The target is a large polyvalent protein associated domain-containing protein: MKYDARACHFNMDTGCVELRLRDGRKISIDCTGVEDALNVTMAQQTELDYLIYNDPLGYADLILNGDLEEYLKNVAGSHGLED

The starting binder is a nanobody: QVQLVESGGGLVQAGGSLRLSCAASGRTSSINAMGWYRQAPGKQRELVAAINSRGAKLYGDFVKGRFTISRGNAKNTVYLQMNSLSVEDTAVYYCAASPNTRSIRPFLYPDAIDYWGQGTQVTVSS

Modelled complex:
Amino acid sequence: MKYDARACHFNMDTGCVELRLRDGRKISIDCTGVEDALNVTMAQQTELDYLIYNDPLGYADLILNGDLEEYLKNVAGSHGLED
Amino acid sequence: QVQLVESGGGLVQAGGSLRLSCAASGRTSSINAMGWYRQAPGKQRELVAAINSRGAKLYGDFVKGRFTISRGNAKNTVYLQMNSLSVEDTAVYYCAASPNTRSIRPFLYPDAIDYWGQGTQVTVSS
Repeated sequence: MKYDARACHFNMDTGCVELRLRDGRKISIDCTGVEDALNVTMAQQTELDYLIYNDPLGYADLILNGDLEEYLKNVAGSHGLED
Repeated sequence: QVQLVESGGGLVQAGGSLRLSCAASGRTSSINAMGWYRQAPGKQRELVAAINSRGAKLYGDFVKGRFTISRGNAKNTVYLQMNSLSVEDTAVYYCAASPNTRSIRPFLYPDAIDYWGQGTQVTVSS
């Protein structure tokens, strides 16, 4: 699964994560529906912003796999991070 | 099994709009992501858009904000609003559905698609 993408960035004009797959295809991921449905806390939003800015490929993997909610629950419950 | 029935295709002038619909029936509990692929003559099928029950949406790079996928209230119907159409959008548009998993990733790969519709022709004239 980690092999199907080689580059990723956030497009501020479209609000989408643009992903280049290893097979050369480009796709756009619209994450707003997932984020809205999760009703994230301020701490969770900070973590999402950190991922988008610093590890957009990791963010894309979480969205594609459907693992974002579990990721945020684990990070928020284990910190540290927002003290 | 699941049956997928497309509607809304047709002939439209460049710059125009169409709205495609796809209704799923049968054992719809076996699927999660639904969406659209298209195929022009002499070309491979390519992803247009997909949406799953968690709200994740995918678009092919050629869409460039012109198309919007949405899901109906009953969740067995998806719509593709196609705006600013050009002659390069002329193709057969196929509804597709992938397995009932959290992941939308199978929808990226035609070989992982469980169900295909028969296709609806969209023809954009200049």

Residues are numbered sequentially along each chain, without an antibody numbering scheme. All structures and effects on binding described here are computed predictions, not laboratory measurements.

The site has two main parts. The binder's CDR2 loop and the adjoining framework pair backbone to backbone with a target strand, at Lys26, Ser28 and Asp30. The binder's CDR3 loop lies across a helix end, around target Leu64 and Asn65, and reaches the target's N-terminus. Each candidate is made from the best design so far, called the parent sequence.

The first candidate is A56G/P106F. Binder Ala56 only grazes target Asp30, Val34 and Ile63, and binder Pro106 has no lasting contact. Against the parent sequence, the pair likely loses on binding by a wide margin. No reliable bound arrangement emerges. Adding a glycine and removing a proline could each loosen a loop, but their effects cannot be separated.

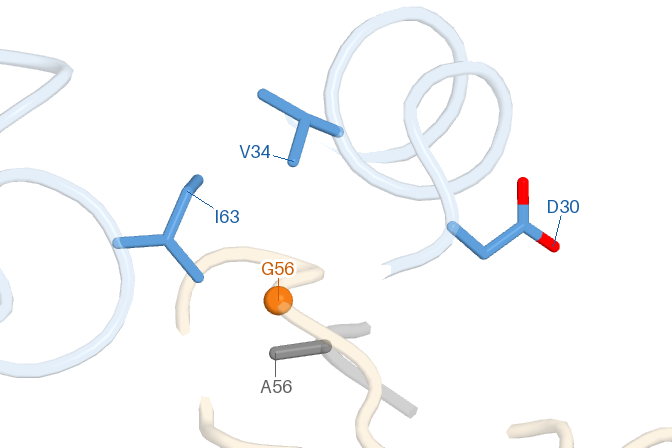
A56G beside target Asp30, Val34 and Ile63, with the old side chain gray, the new one orange and target residues blue. Each close-up shows one of several predicted models, with close polar atoms joined by dashes; the description keeps to bonds found in a majority of the models.

R105E reverses the charge of an arginine that forms salt bridges with target Asp4 and Asp61, hydrogen-bonds to Asn65 and rests against Met1 and Leu64. The swap produces equivalent predicted binding. Glutamate keeps only Met1, while binder Leu58 gains target Leu64 and binder Tyr109 gains Met1. The salt bridges apparently bring little net benefit.

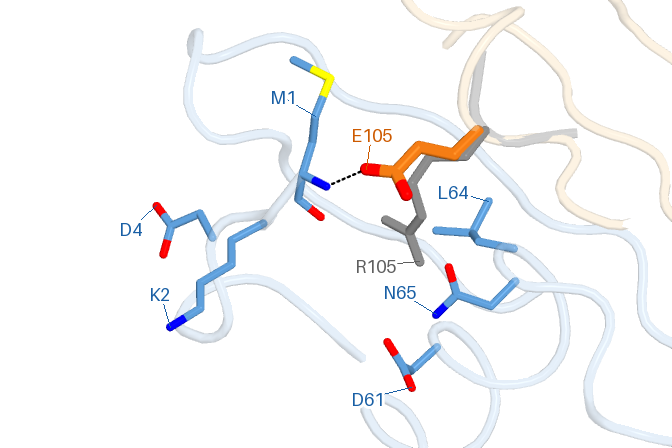
R105E with target Met1, Asp4, Asp61, Leu64 and Asn65.

R105K replaces the same arginine but keeps its charge. The binder is expected to hold on about as tightly as the parent sequence does. Lysine retains the contacts with target Asp61, Leu64 and Asn65. Since either charge serves, charge is probably not decisive here.

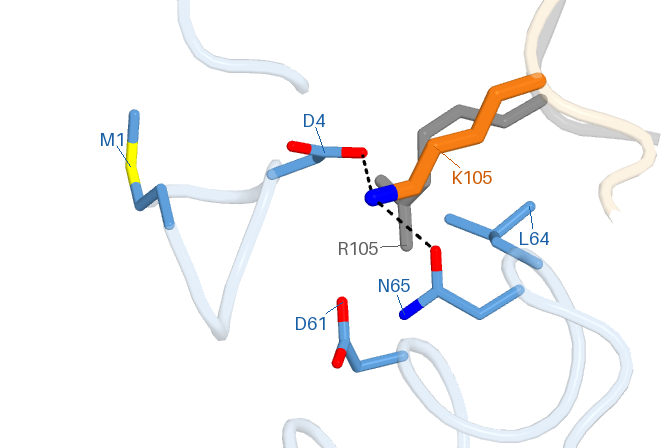
R105K with target Asp4, Asp61, Leu64 and Asn65.

S103Q/R105I changes that arginine along with binder Ser103, which hydrogen-bonds to the backbone of target Leu64 and touches Asn65. Predicted binding improves, and this candidate becomes the parent sequence. Gln103 hydrogen-bonds to target Asn65 and the Met1 backbone, while Ile105 nestles against Met1, Tyr3 and Leu64. Binder Arg54, Leu58 and Pro106 also gain contacts. Longer polar reach and a better hydrophobic fit may both contribute.

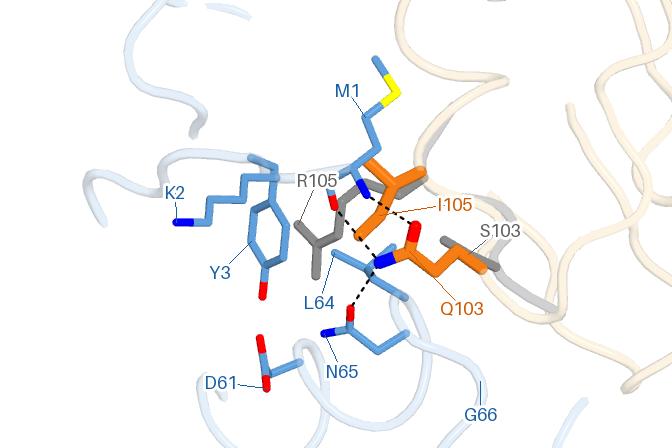
S103Q/R105I among target Met1, Tyr3, Leu64 and Asn65.

K57A/Q103S takes away the new glutamine and shortens binder Lys57, which meets target Asp30 through backbone pairing and packing. The pair makes modelled binding weaker. Ala57 keeps the backbone bond but loses the packing, and Ser103 bonds to target Leu64 instead of Met1 and Asn65. Either change could be responsible.

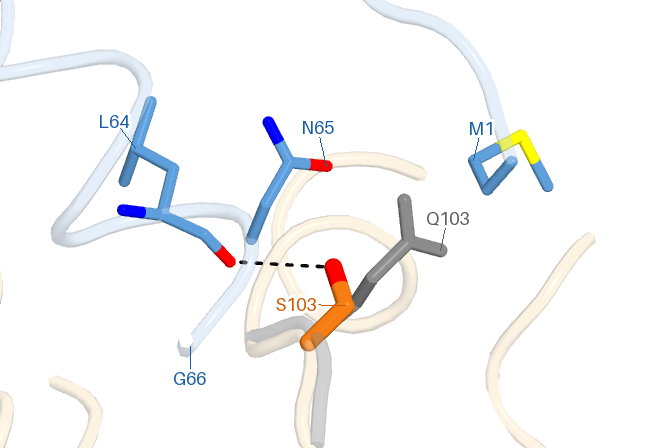
Q103S with target Met1, Leu64, Asn65 and Gly66.

A56M/I105W enlarges binder Ala56, which brushes target Val34 and Ile63, and binder Ile105, which sits against Met1, Tyr3 and Leu64. This binder is predicted to grip the target less well. Yet Met56 packs against target Val34, Leu38 and Ile63, and Trp105 adds target Lys2. Binder Arg54, Lys57 and Leu58 lose contacts, so the added bulk may shift the binder at a cost elsewhere.

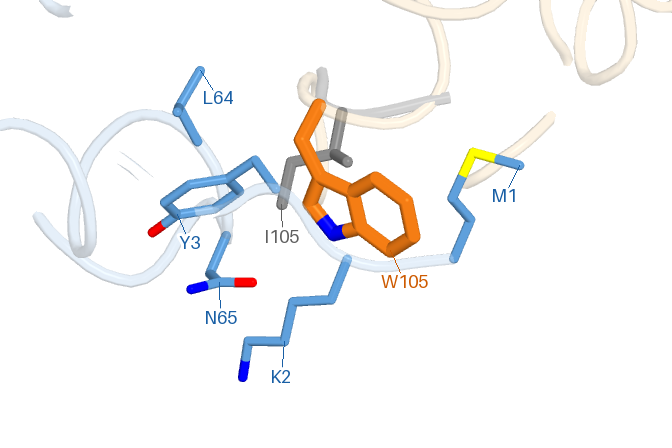
I105W against target Met1, Lys2, Tyr3 and Leu64.

R102T/Q103T replaces binder Arg102, which touches target Gly66 and forms salt bridges with Asp67 and Glu70, and binder Gln103, the link to Met1 and Asn65. It likely loses to the parent sequence on binding. Both threonines hydrogen-bond at the target's helix end, but the salt bridges and the Met1 bond disappear, perhaps for lack of charge and reach.

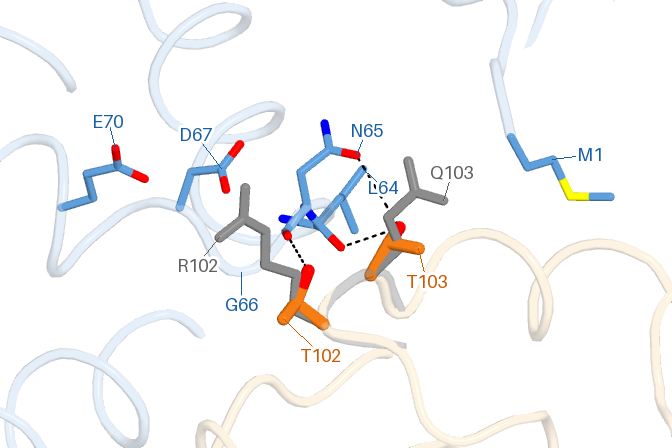
R102T/Q103T with target Met1, Asn65, Asp67 and Glu70.

Q103S alone now removes the glutamine that bonds to target Met1 and Asn65. Compared with the parent sequence, it produces looser computed binding. Serine again turns to the target Leu64 backbone. This single swap shows that glutamine matters in the Ile105 background, probably by spanning the N-terminus and the helix end.

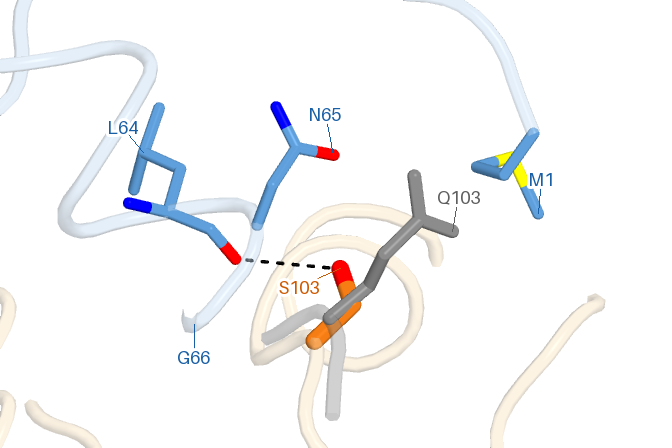
Q103S near target Met1, Leu64 and Asn65.

A112H alters a CDR3 alanine lying against target Met1. Afterward, the modelled binder holds on about as tightly as before, so the parent sequence stays. Histidine keeps that contact, and binder Arg54 gains a hydrogen bond to the target Gly66 backbone. The position seems to have room to spare.

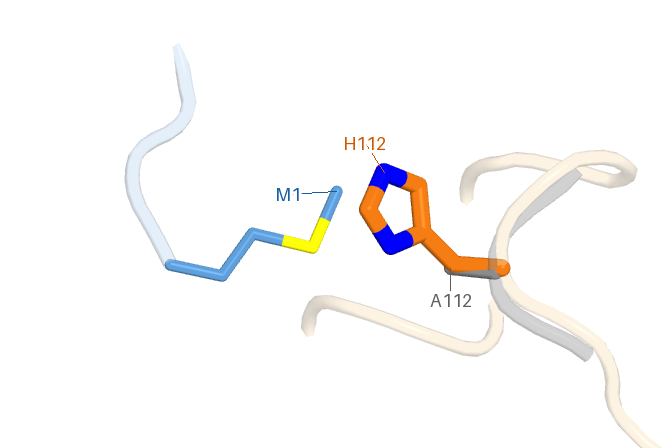
A112H next to target Met1.

Y59F removes the hydroxyl from binder Tyr59, whose backbone pairs with target Ser28. Predicted binding is essentially unchanged, and the swap is not kept. The backbone bond persists, which suggests that the hydroxyl is dispensable.

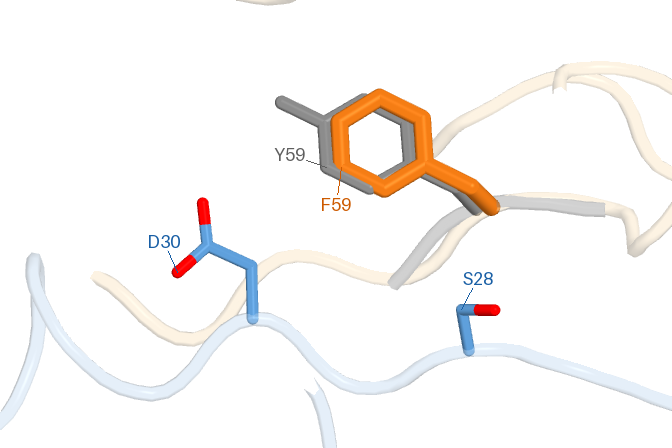
Y59F beside target Ser28 and Asp30.

Y59N/P106I changes the same tyrosine along with binder Pro106, which now touches target Met1. The pair makes computed binding much weaker. Both positions keep their contacts, so these do not explain the drop. Elsewhere contacts rearrange, and binder Gln103 loses its bond to target Asn65. The aromatic ring or the proline may support the binder's own shape.

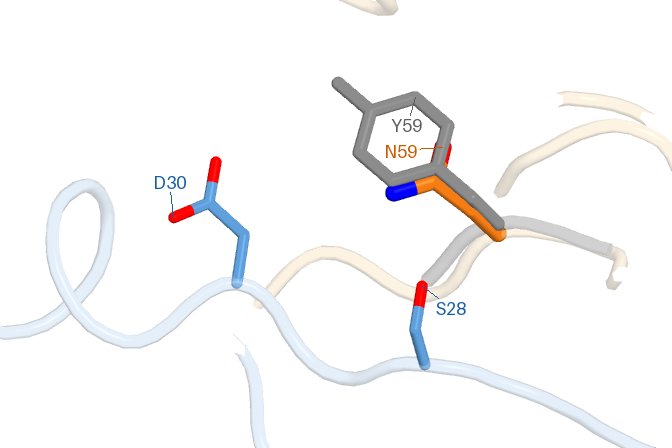
Y59N beside target Ser28 and Asp30.

L58W enlarges a binder leucine set among target Ile27, Ile29 and Leu64. With it, the binder is expected to grip far worse. Tryptophan reaches the same residues, but binder Lys57, Arg102 and Gln103 lose contacts. The large ring plausibly wedges the surfaces apart.

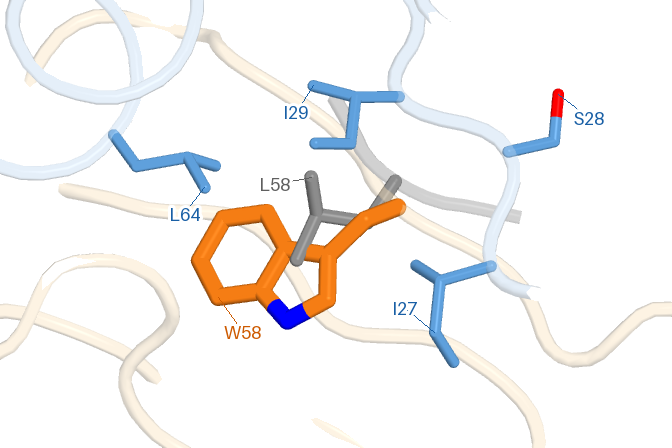
L58W among target Ile27, Ile29 and Leu64.

I105V/Y109E trims the isoleucine facing target Met1, Tyr3 and Leu64, and puts a charge in place of binder Tyr109, another neighbor of Met1. Against the parent sequence, it likely loses heavily on binding. Val105 retains only Leu64, and Glu109 scarcely reaches Met1. Together the swaps probably strip hydrophobic cover from the target's N-terminus.

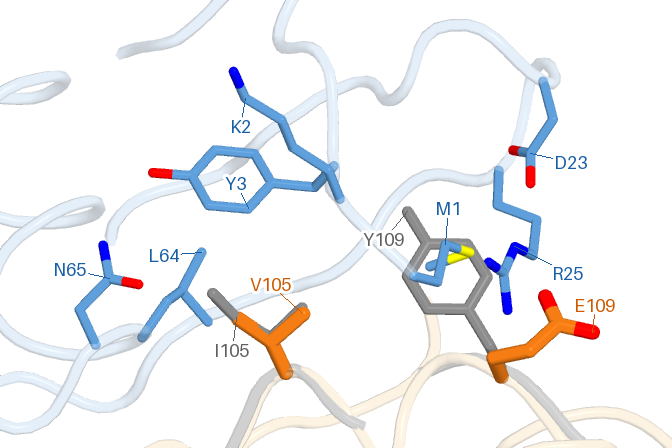
I105V/Y109E with target Met1, Tyr3, Asp23, Arg25 and Leu64.

P106F/L108K replaces the proline next to target Met1 and also binder Leu108, which leans on target Ile27 and makes a backbone hydrogen bond to Arg25. The result is far looser predicted binding. No dependable complex is available to inspect. A change in loop shape or a charge against a hydrophobic surface could be the cause.

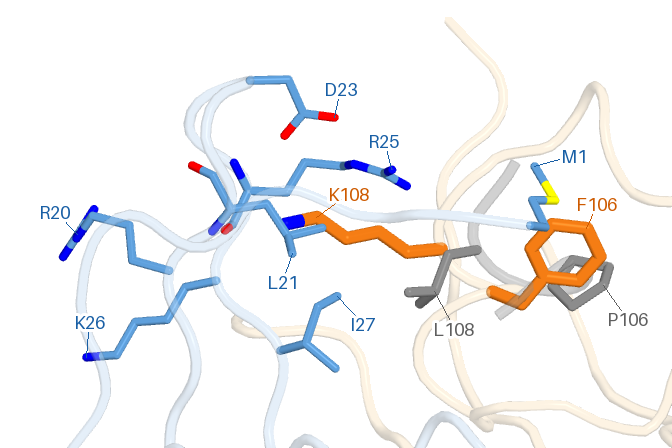
P106F/L108K laid onto the parent sequence's pose, with target Met1, Leu21, Arg25 and Ile27.

L108Y changes only that leucine by target Arg25 and Ile27. The binder is predicted to hold on much more loosely than the parent sequence does. Again it cannot be placed with confidence. Since the leucine's hydrogen bond uses its backbone, the likelier problem is that a larger, more polar side chain does not fit.

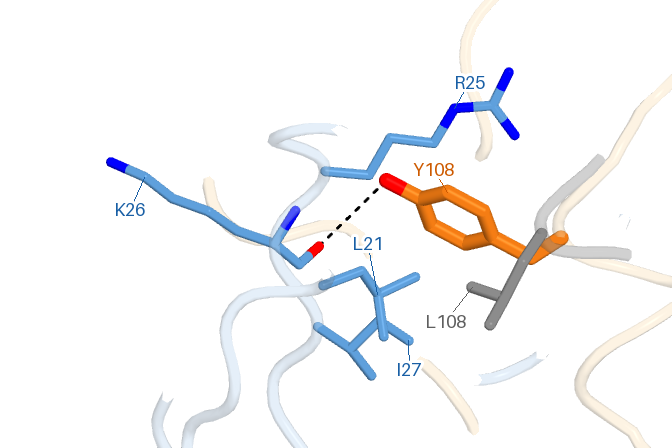
L108Y with target Leu21, Arg25, Lys26 and Ile27.

A56F puts a ring on the binder alanine that only skims target Val34 and Ile63. Predicted binding improves, and the swap is kept. Phe56 packs against target Val34, Ala37, Leu38 and Ile63. Binder Arg54 moves from target Gly66 to Glu69, binder Gln103 and Ile104 gain packing, and Lys57 and Arg102 lose some. The ring probably covers a hydrophobic patch that alanine leaves open. Methionine reaches this patch too, but its effect cannot be separated from that of I105W.

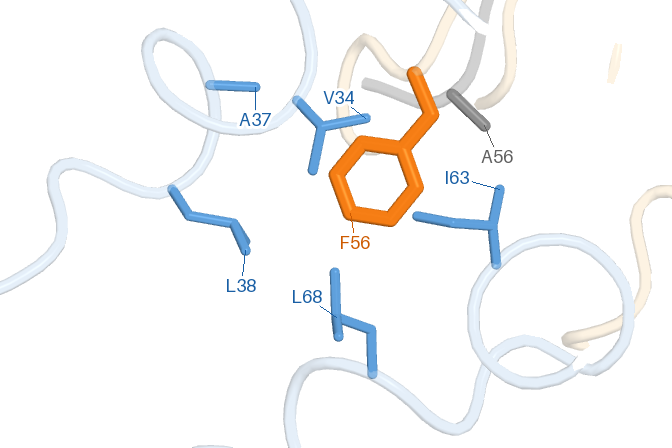
A56F against target Val34, Ala37, Leu38 and Ile63.

The best design carries A56F/S103Q/R105I and is predicted to bind far better than the starting nanobody, with a confidently modelled interface: QVQLVESGGGLVQAGGSLRLSCAASGRTSSINAMGWYRQAPGKQRELVAAINSRGFKLYGDFVKGRFTISRGNAKNTVYLQMNSLSVEDTAVYYCAASPNTRQIIPFLYPDAIDYWGQGTQVTVSS

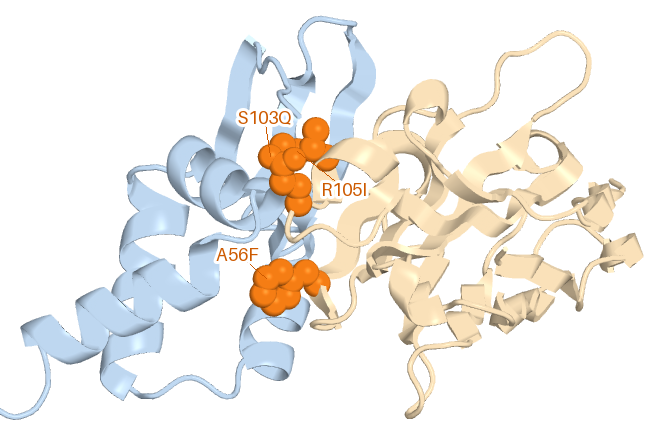
The final complex, with the target pale blue, the binder pale orange and the side chains changed by A56F/S103Q/R105I as orange spheres.

Against this target, the predictions favor backbone pairing flanked by well-fitted hydrophobic side chains. Binder positions 57, 59 and 61 pair with the target strand, and position 59 accepts tyrosine or phenylalanine. Phenylalanine at binder position 56 suits the patch around target Val34 and Ile63, while leucine is preferred at binder positions 58 and 108.

In CDR3, they favor glutamine at 103 to link target Met1 and Asn65, with binder Ile104 bonded to the target Leu64 backbone. Binder Ile105, Pro106 and Tyr109 around target Met1, and binder Arg102 near target Asp67, also appear worth keeping, though that evidence comes from paired swaps.

The predictions argue against tryptophan at binder position 58, tyrosine at 108 and a short side chain at 103, and every candidate that replaces Pro106 fares far worse. Extra local contacts are no guarantee of better predicted binding, so a larger side chain must also suit the rest of the interface.